The target was YcgR, a c-di-GMP-binding flagellar brake protein with PilZNR and PilZ domains, although the sequence used may cover only part of it. The site lay mostly on beta strands, with a loop and a helix each contributing a little, and presented a mixture of aromatic, aliphatic, polar and charged side chains.

Target sequence: MELKAGETLILEHTDSSGPVKRYRCRIADVSQDALTIDYPVDEKSGRTPVFMNGTKFTANYVENGRVYSFKAVFLHRVHGKIPMMLLKFGGEDSLEKIQRRDFVRVDANLDIAIHSVNGGFRPFSTLTSDIGGGGTLIILPEHLEIIEGDEVKIWLCLPMASGENVYLRLKGKVVRIFTDKRTHTDRASIQFMLSGDRERQPIIRFCFEKQLENRKKMIEWTMNHSRG

The starting design, a three-helix minibinder of 79 residues: SDEDEFQEELEKALRKILKELRKIMKSDLSPKEKKKKAKRLLNENSPVMKEAMAGPGPSRAVEPLVEKIFQVIDEIMDQ

Co-folded model of the target and the binder:
């Protein structure tokens, strides 16, 4: 496996108080321990962020349906006709293969119920903000005693494209709790603790169906507006 | 009140679902057929299941019913 110029890189970054954000960029140049990239674009907003020198990223390299993950540090901007960024990384030996299906996350507002394993808070129900094969981000109601590290039981409803609703009971762990500064709503990031493919496959199928649906809508919109 | 009456109807519907799932589990159908019937039953009762999971949160009466439903589903799926 070899990092190549022209290929896509997805950078993940969070400040201490917010969700993990994803930024898309392209590799402009590769050396033994450094990458030159064009300016990353926020995948959701389309905006170009301002990063400080020393910002740490988890970088995800997507090639031939495979995803490789590595740590990178923003060193400084590179001056030229096109503004670019220089990242330091541990070299090609630092890349770790990850499951593509666990990398995929989709925006979805799904019905979800959360129970404490240890009895530290009473069960509650809410909506997800996003979901993927590895976990979900949920909206927390006010006045809960849920904390980071809590083990939870999860009831989840997946409305599949067929019209079938798939109901799952899952285990999970609360990884982060934070307040969204724009909306002043509390959020929790939950990592799924799946026991096997019976639980994993419906989640992955849902995410895949949602991605395909979004791509079809984008294609139809583009063709309608470009052809009149 | 209307809220109390709605809660009672929800509990009745959940007990009905649980009864039907137990009937499927105890039947002499093959494991594949039991799984099929259980999935169909849950899909046909999707509004009841969604209401039990959504709203202001599981009530003290609803939570144990839904947990029992999931327990029977797990038993069927593990056959």

None of these binders was made or assayed, so all structures and binding effects are predictions. Each trial applied mutations to the working design, meaning the best binder so far.

Trial 1 introduced K50->T + F70->I, in helices 2 and 3. The starting design had no reliable placement on the target, so neither original residue had assignable contacts. Predicted affinity decreased. The variant could not be placed either, leaving the loss unexplained.

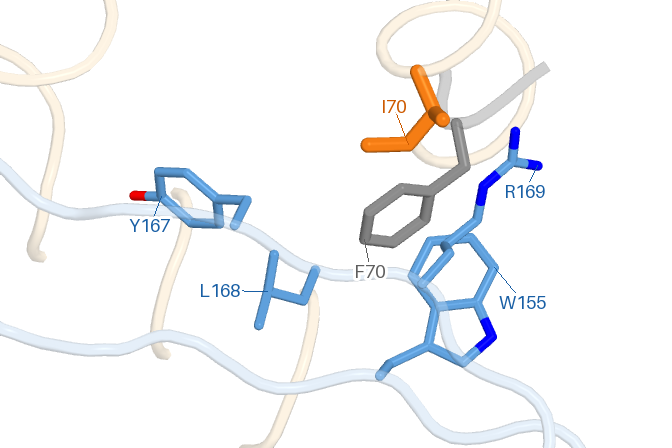
F70->I, with the old side chain in gray, the new one in orange, and target W155, Y167, L168 and R169 in blue. The close-ups each come from a single predicted structure, whose polar contacts are dashed; the text goes by what most predictions agree on, which may be fewer bonds.

Trial 2 tried P58->W + E63->I, changing a loop proline and a helix 3 glutamate, both without known partners. The predicted effect was negative. The added hydrophobic surface did not bring a well-defined binding mode.

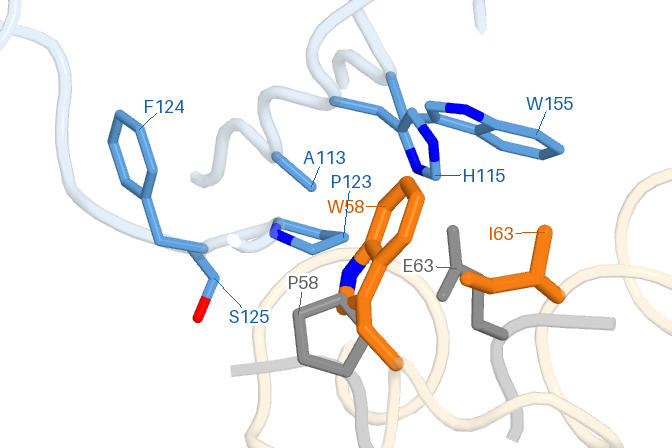
P58->W + E63->I with target H115, P123, F124 and W155.

In trial 3, L42->V + S46->K + D78->E altered two positions in helix 2 and one at the end of helix 3, again with no established contacts. The modelled interface deteriorated. The binder's position remained too uncertain to suggest why, and the starting design was retained.

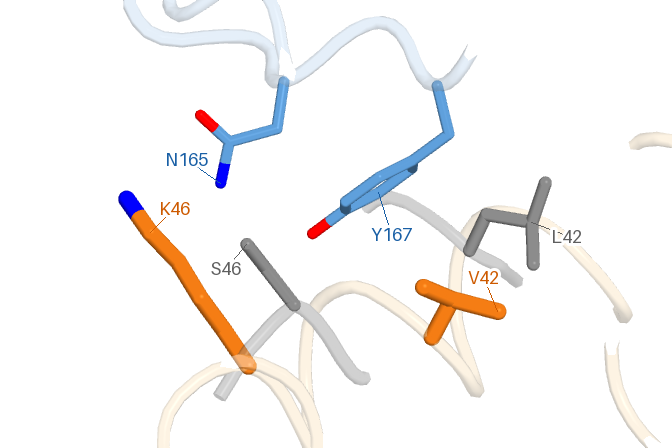
L42->V + S46->K with target N165 and Y167.

Trial 4 combined N43->Q + Q71->D + M77->D, lengthening an amide in helix 2 and adding two acids to helix 3, where partners were likewise undefined. Predicted affinity increased greatly, and this became the working design. The binder now had a definite position. Its Q43 lay against target E164 and hydrogen-bonded to the backbone of target G163 and N165, while D71 and D77 formed salt bridges with target R169 and R198, respectively. Matching acids to arginines probably helped to orient helix 3, although no single mutation could be credited.

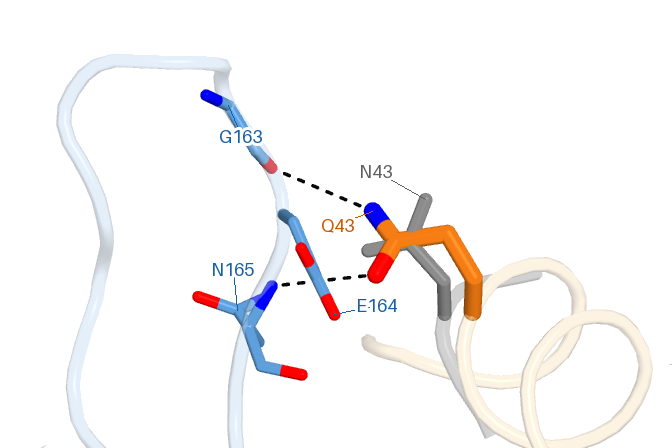
N43->Q with target G163, E164 and N165.

Trial 5 made Q43->I + D74->E + D77->E. Binder Q43 supplied those backbone hydrogen bonds, D74 paired with target R169, and D77 with target R198. The predicted effect was negative. I43 still touched target E164 but made no hydrogen bonds. E74 kept its salt bridge and also reached target R198, while E77 rested on that arginine without bridging to it. The lost polar interactions were the likely cost.

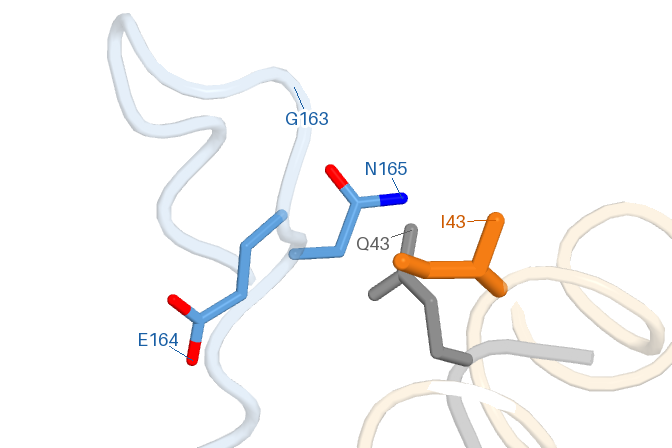
Q43->I with target G163, E164 and N165.

Trial 6, M49->A + M53->F, replaced two methionines of helix 2. Both touched target Y167, and M53 also met target W155 and L156. The modelled interface deteriorated sharply, and the binder could no longer be placed reliably. Alanine may have left a gap, or the rigid phenyl ring may have fitted poorly where a flexible chain had been.

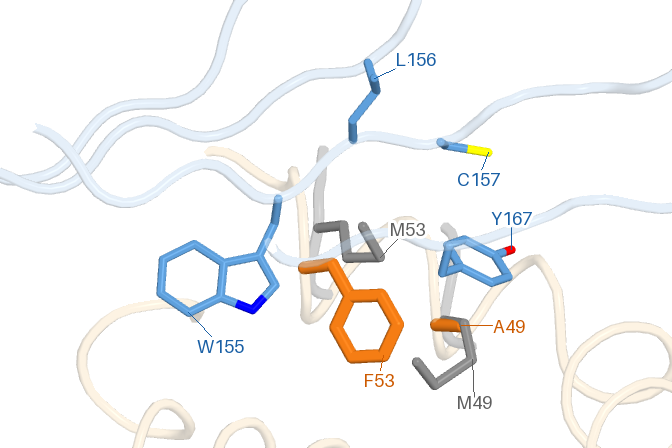
M49->A + M53->F with target W155, L156, C157 and Y167.

In trial 7, K39->M + E63->D changed a helix 2 lysine paired with target E164 and a glutamate lying against target H115 and W155. Predicted affinity decreased steeply, with no dependable complex to inspect. Methionine could not have kept the salt bridge, and the shorter aspartate may have brought its charge too near the aromatic rings while covering less of them.

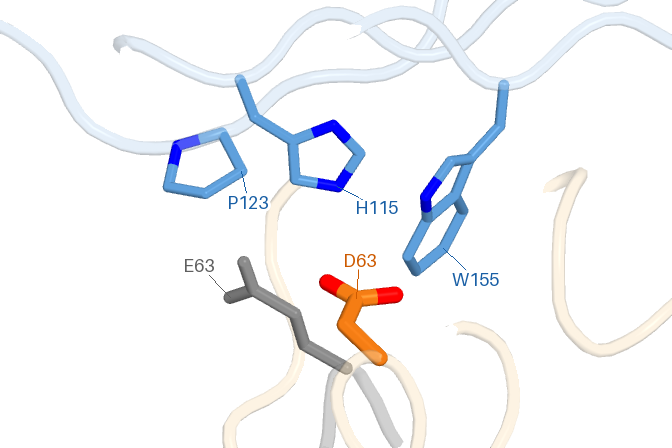
E63->D, superimposed on the working design's pose, with target H115, P123 and W155.

Trial 8 applied K39->N + V66->Y + E67->D. Binder K39 paired with target E164, and in helix 3, V66 rested on target W155. E67 lay against target K153 and W155, hydrogen-bonded to that tryptophan, and formed salt bridges with target K153 and R169. The predicted effect was strongly negative. N39 only grazed target E164, and Y66 stayed on the tryptophan. D67 kept both salt bridges and gained a backbone hydrogen bond with target R169, but lost its hold on target W155. Other contacts shifted too, with binder L42 leaving target Y167 and binder K50 arriving there. The missing charge at 39 and the shorter reach at 67 were plausible causes, as was the extra bulk at 66.

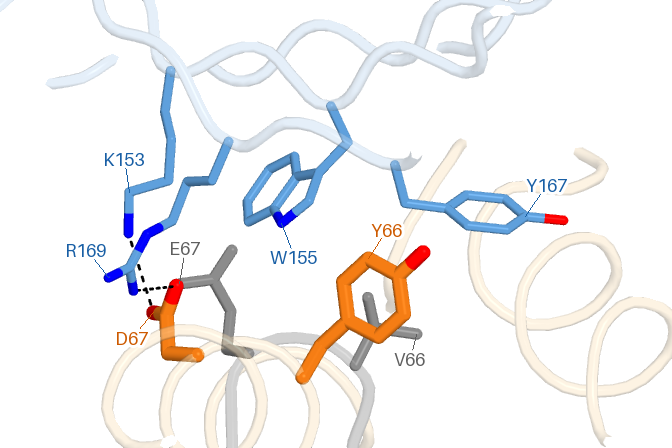
V66->Y + E67->D with target K153, W155, Y167 and R169.

Trial 9 tested L42->M + F70->N. Binder L42 touched target Y167, while F70 spanned target W155, Y167, L168 and R169. There was a large decrease in predicted affinity, and the binding mode became uncertain. A small polar amide was probably a poor substitute for a ring contacting both aromatics, though the change at 42 may have contributed.

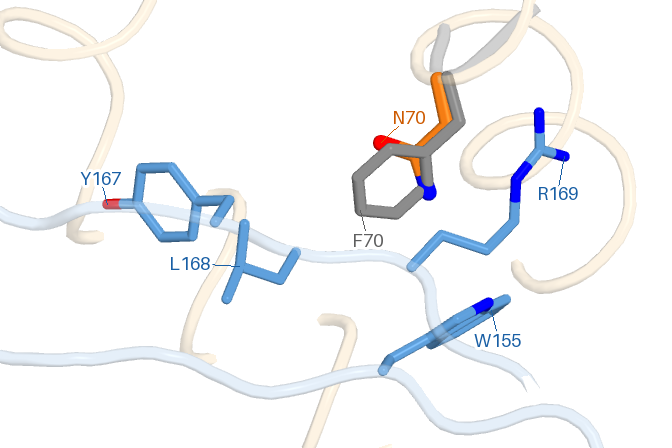
F70->N, overlaid on the working design's pose, with target W155, Y167, L168 and R169.

Trial 10 paired L42->A + M53->F, at the leucine on target Y167 and the methionine on target W155, L156 and Y167. The modelled interface deteriorated severely, and no contacts could be assigned. Phenylalanine at 53 had now accompanied two large losses, but each time an alanine had also replaced a side chain on the target's tyrosine, so the cause remained ambiguous.

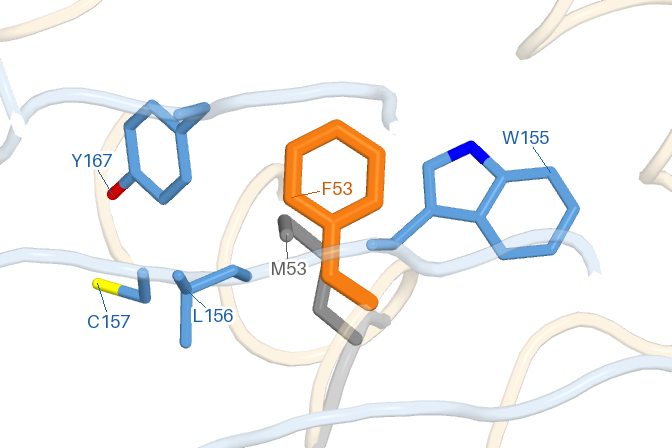
M53->F with target W155, L156, C157 and Y167.

In trial 11, M53->W + V66->L + F70->N changed three residues that all leaned on target W155. The predicted effect was strongly negative, and the binder lost its defined position. Crowding at 53 and 66, removal of the ring at 70, or both could have disrupted the fit around the target's tryptophan.

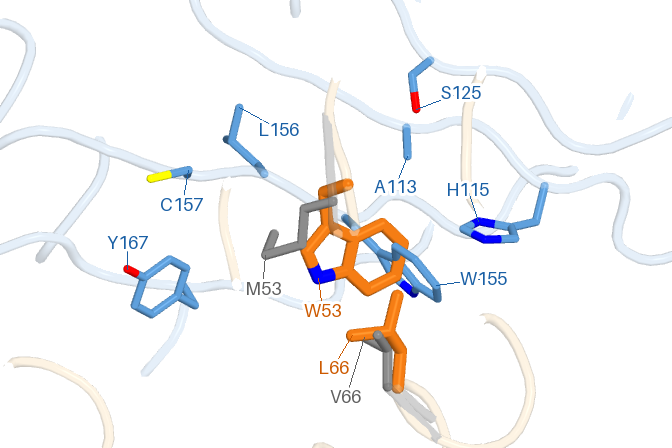
M53->W + V66->L, superimposed on the working design's pose, with target H115, W155, L156 and Y167.

Trial 12 made M53->I + E63->I. The methionine had contacted target W155, L156 and Y167, and the glutamate target H115 and W155. Predicted affinity increased, and both mutations entered the working design. I53 retained the two aromatics, exchanged target L156 for D111 and I112, and made a backbone hydrogen bond with target S125. I63 kept the glutamate's partners and added target P123. Compact hydrophobic side chains seemed to suit this patch, particularly as the glutamate had made no salt bridge there. The two contributions were not separated, and I63 had been part of a loss in trial 2, before the binder had a settled position.

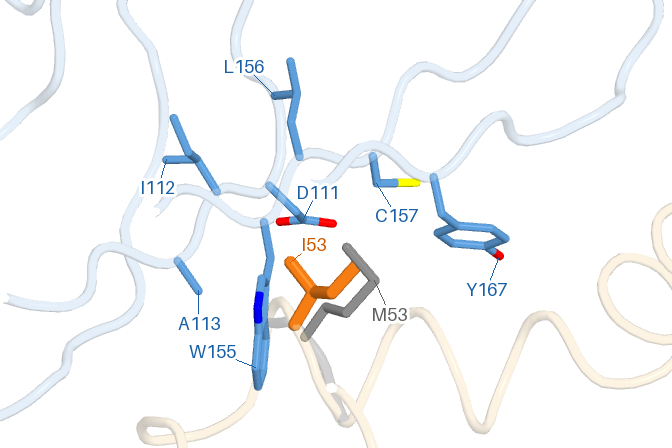
M53->I with target D111, I112, W155 and Y167.

Trial 13 introduced I53->L + D78->E. Binder I53 held the contacts just described, and D78 formed a salt bridge with target R198. Predicted affinity decreased greatly, and the variant had no trustworthy placement. Both mutations preserved chemical character, which suggested that shape mattered, through the branch point at 53, the length of the acid at 78, or both.

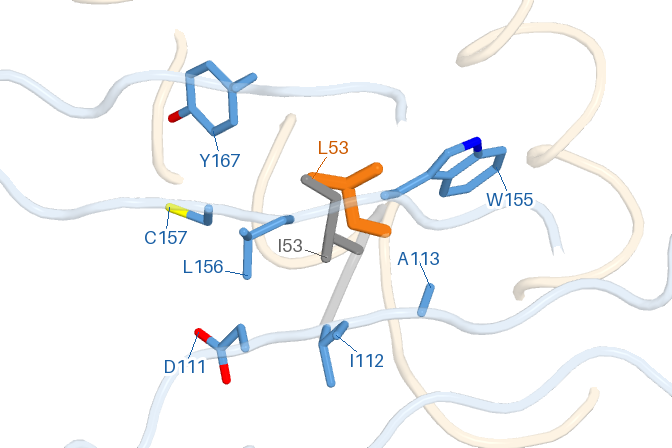
I53->L, overlaid on the working design's pose, with target D111, I112, W155 and Y167.

Trial 14, L42->A + I53->G, changed two residues that shared target Y167, with I53 also touching target D111, I112 and W155. The modelled interface deteriorated markedly, leaving no clear binding mode. Loss of hydrophobic packing was the likely reason, and glycine may also have loosened helix 2.

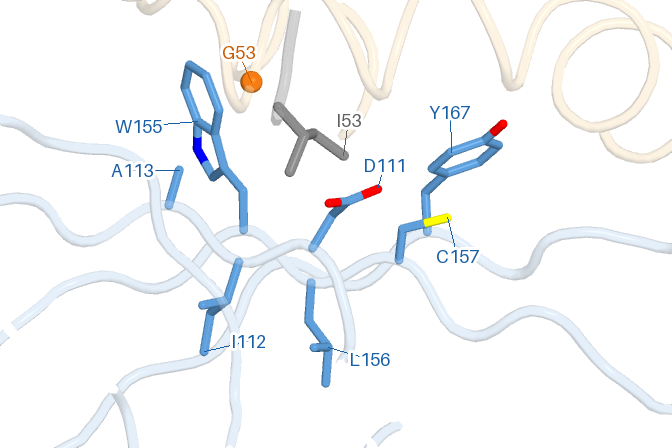
I53->G, superimposed on the working design's pose, with target D111, I112, W155 and Y167.

Trial 15 applied K39->R + S46->N in helix 2. The lysine had lain against target E164 in a salt bridge, and the serine had hydrogen-bonded to target N165 and Y167. The modelled interface improved, and both mutations were carried forward. R39 preserved the salt bridge. N46 kept the hydrogen bond to target Y167 and now packed against target N165, while binder K50 also settled onto the tyrosine. Fuller packing along this strand, with the charge pair intact, may have accounted for the gain.

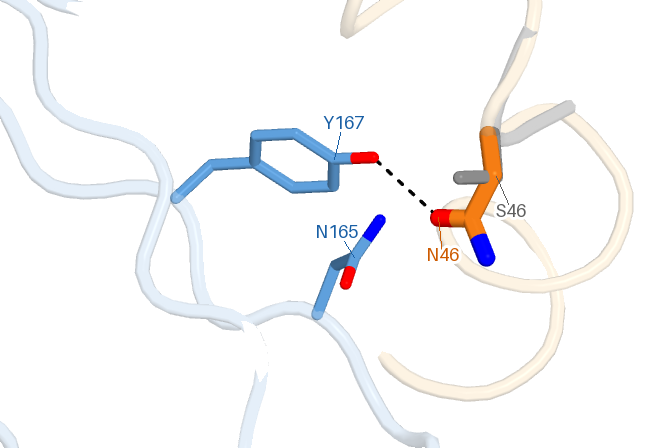
S46->N with target N165 and Y167.

In trial 16, E5->R + K19->D reversed two charges in helix 1, neither in sustained contact with the target. Predicted affinity was essentially unchanged, and the working design stayed as it was. Binder Q43 picked up a contact with target N165, but the new residues remained outside the interface, which probably explained the tolerance.

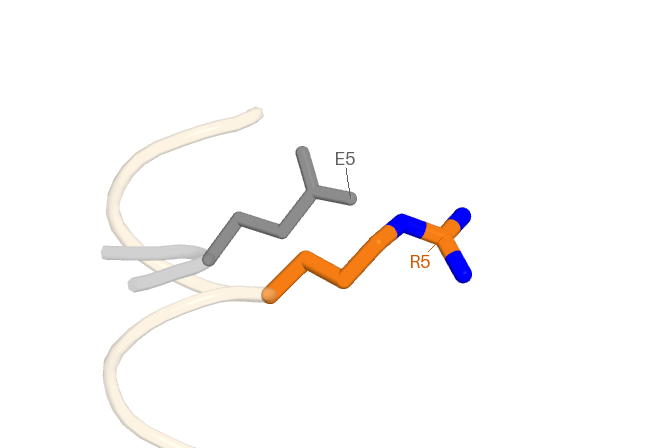
E5->R, with no target residue near enough to be drawn.

Trial 17 tried M49->L + D78->Q, replacing a methionine on target Y167 and an aspartate paired with target R198. The predicted effect was strongly negative, and the geometry of the complex became uncertain. Neutral glutamine could not have formed the salt bridge, and branched leucine may have fitted the tyrosine less well.

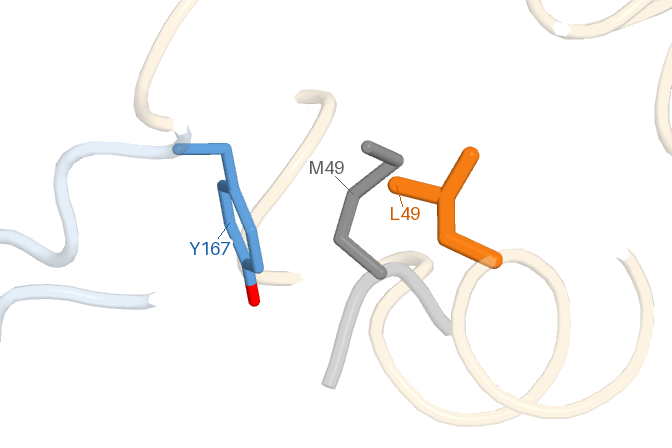
M49->L with target Y167.

Trial 18 combined P58->W + D74->E. The loop proline had touched target H115, P123, F124 and W155, and the aspartate had paired with target R169. The predicted effect was about neutral, and neither mutation was kept. E74 maintained the salt bridge, while W58 gave up target H115 and reached target A113 and S125. Binder I53 lost target D111 and I112, and its backbone hydrogen bond with target S125 passed to binder A54. The new contacts apparently did no more than offset those lost.

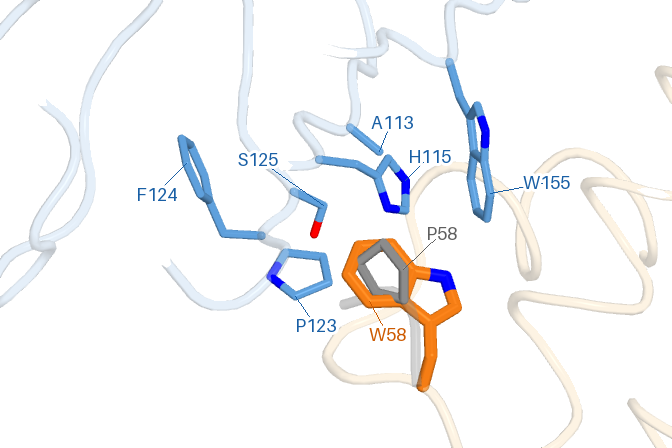
P58->W with target A113, H115, P123, F124, S125 and W155.

The best design overall came from trial 15 and carried K39->R + N43->Q + S46->N + M53->I + E63->I + Q71->D + M77->D. Its interface was modelled with confidence, and its predicted affinity was far above that of the start.

Final sequence: SDEDEFQEELEKALRKILKELRKIMKSDLSPKEKKKKARRLLQENNPVMKEAIAGPGPSRAVIPLVEKIFDVIDEIDDQ

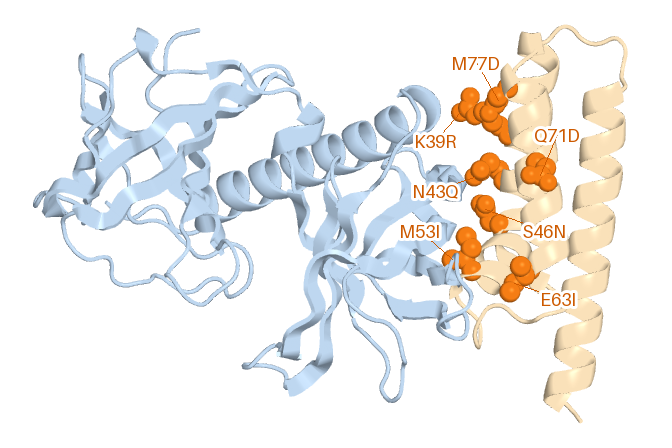
The final complex, with the target in pale blue, the binder in pale orange, and side chains that differ from the start as orange spheres.

The predictions favored a binder that covered target W155 and Y167 with closely fitting hydrophobic side chains. Binder I53 and F70 touched both rings, L42 and M49 lay on the tyrosine, and P58, I63 and V66 on the tryptophan. Around this core they favored complementary charges: a glutamate at binder position 67 reaching target K153, W155 and R169, acids at 71 and 74 for target R169, aspartates at 77 and 78 beside target R198, and a basic residue at 39 for target E164. Amides at binder positions 43 and 46 supplied hydrogen bonds to the target's backbone and tyrosine.

Because mutations always came in groups, the changes to avoid were inferred from combinations. The predictions disfavored variants that trimmed the hydrophobic core or made it polar, placed an aromatic residue, leucine or glycine at 53, shortened the acid at 67, lengthened those at 77 or 78, or removed the amide at 43 or the charge at 39 or 78. Charge reversals in helix 1, and tryptophan at 58 together with glutamate at 74, were tolerated but brought no predicted gain.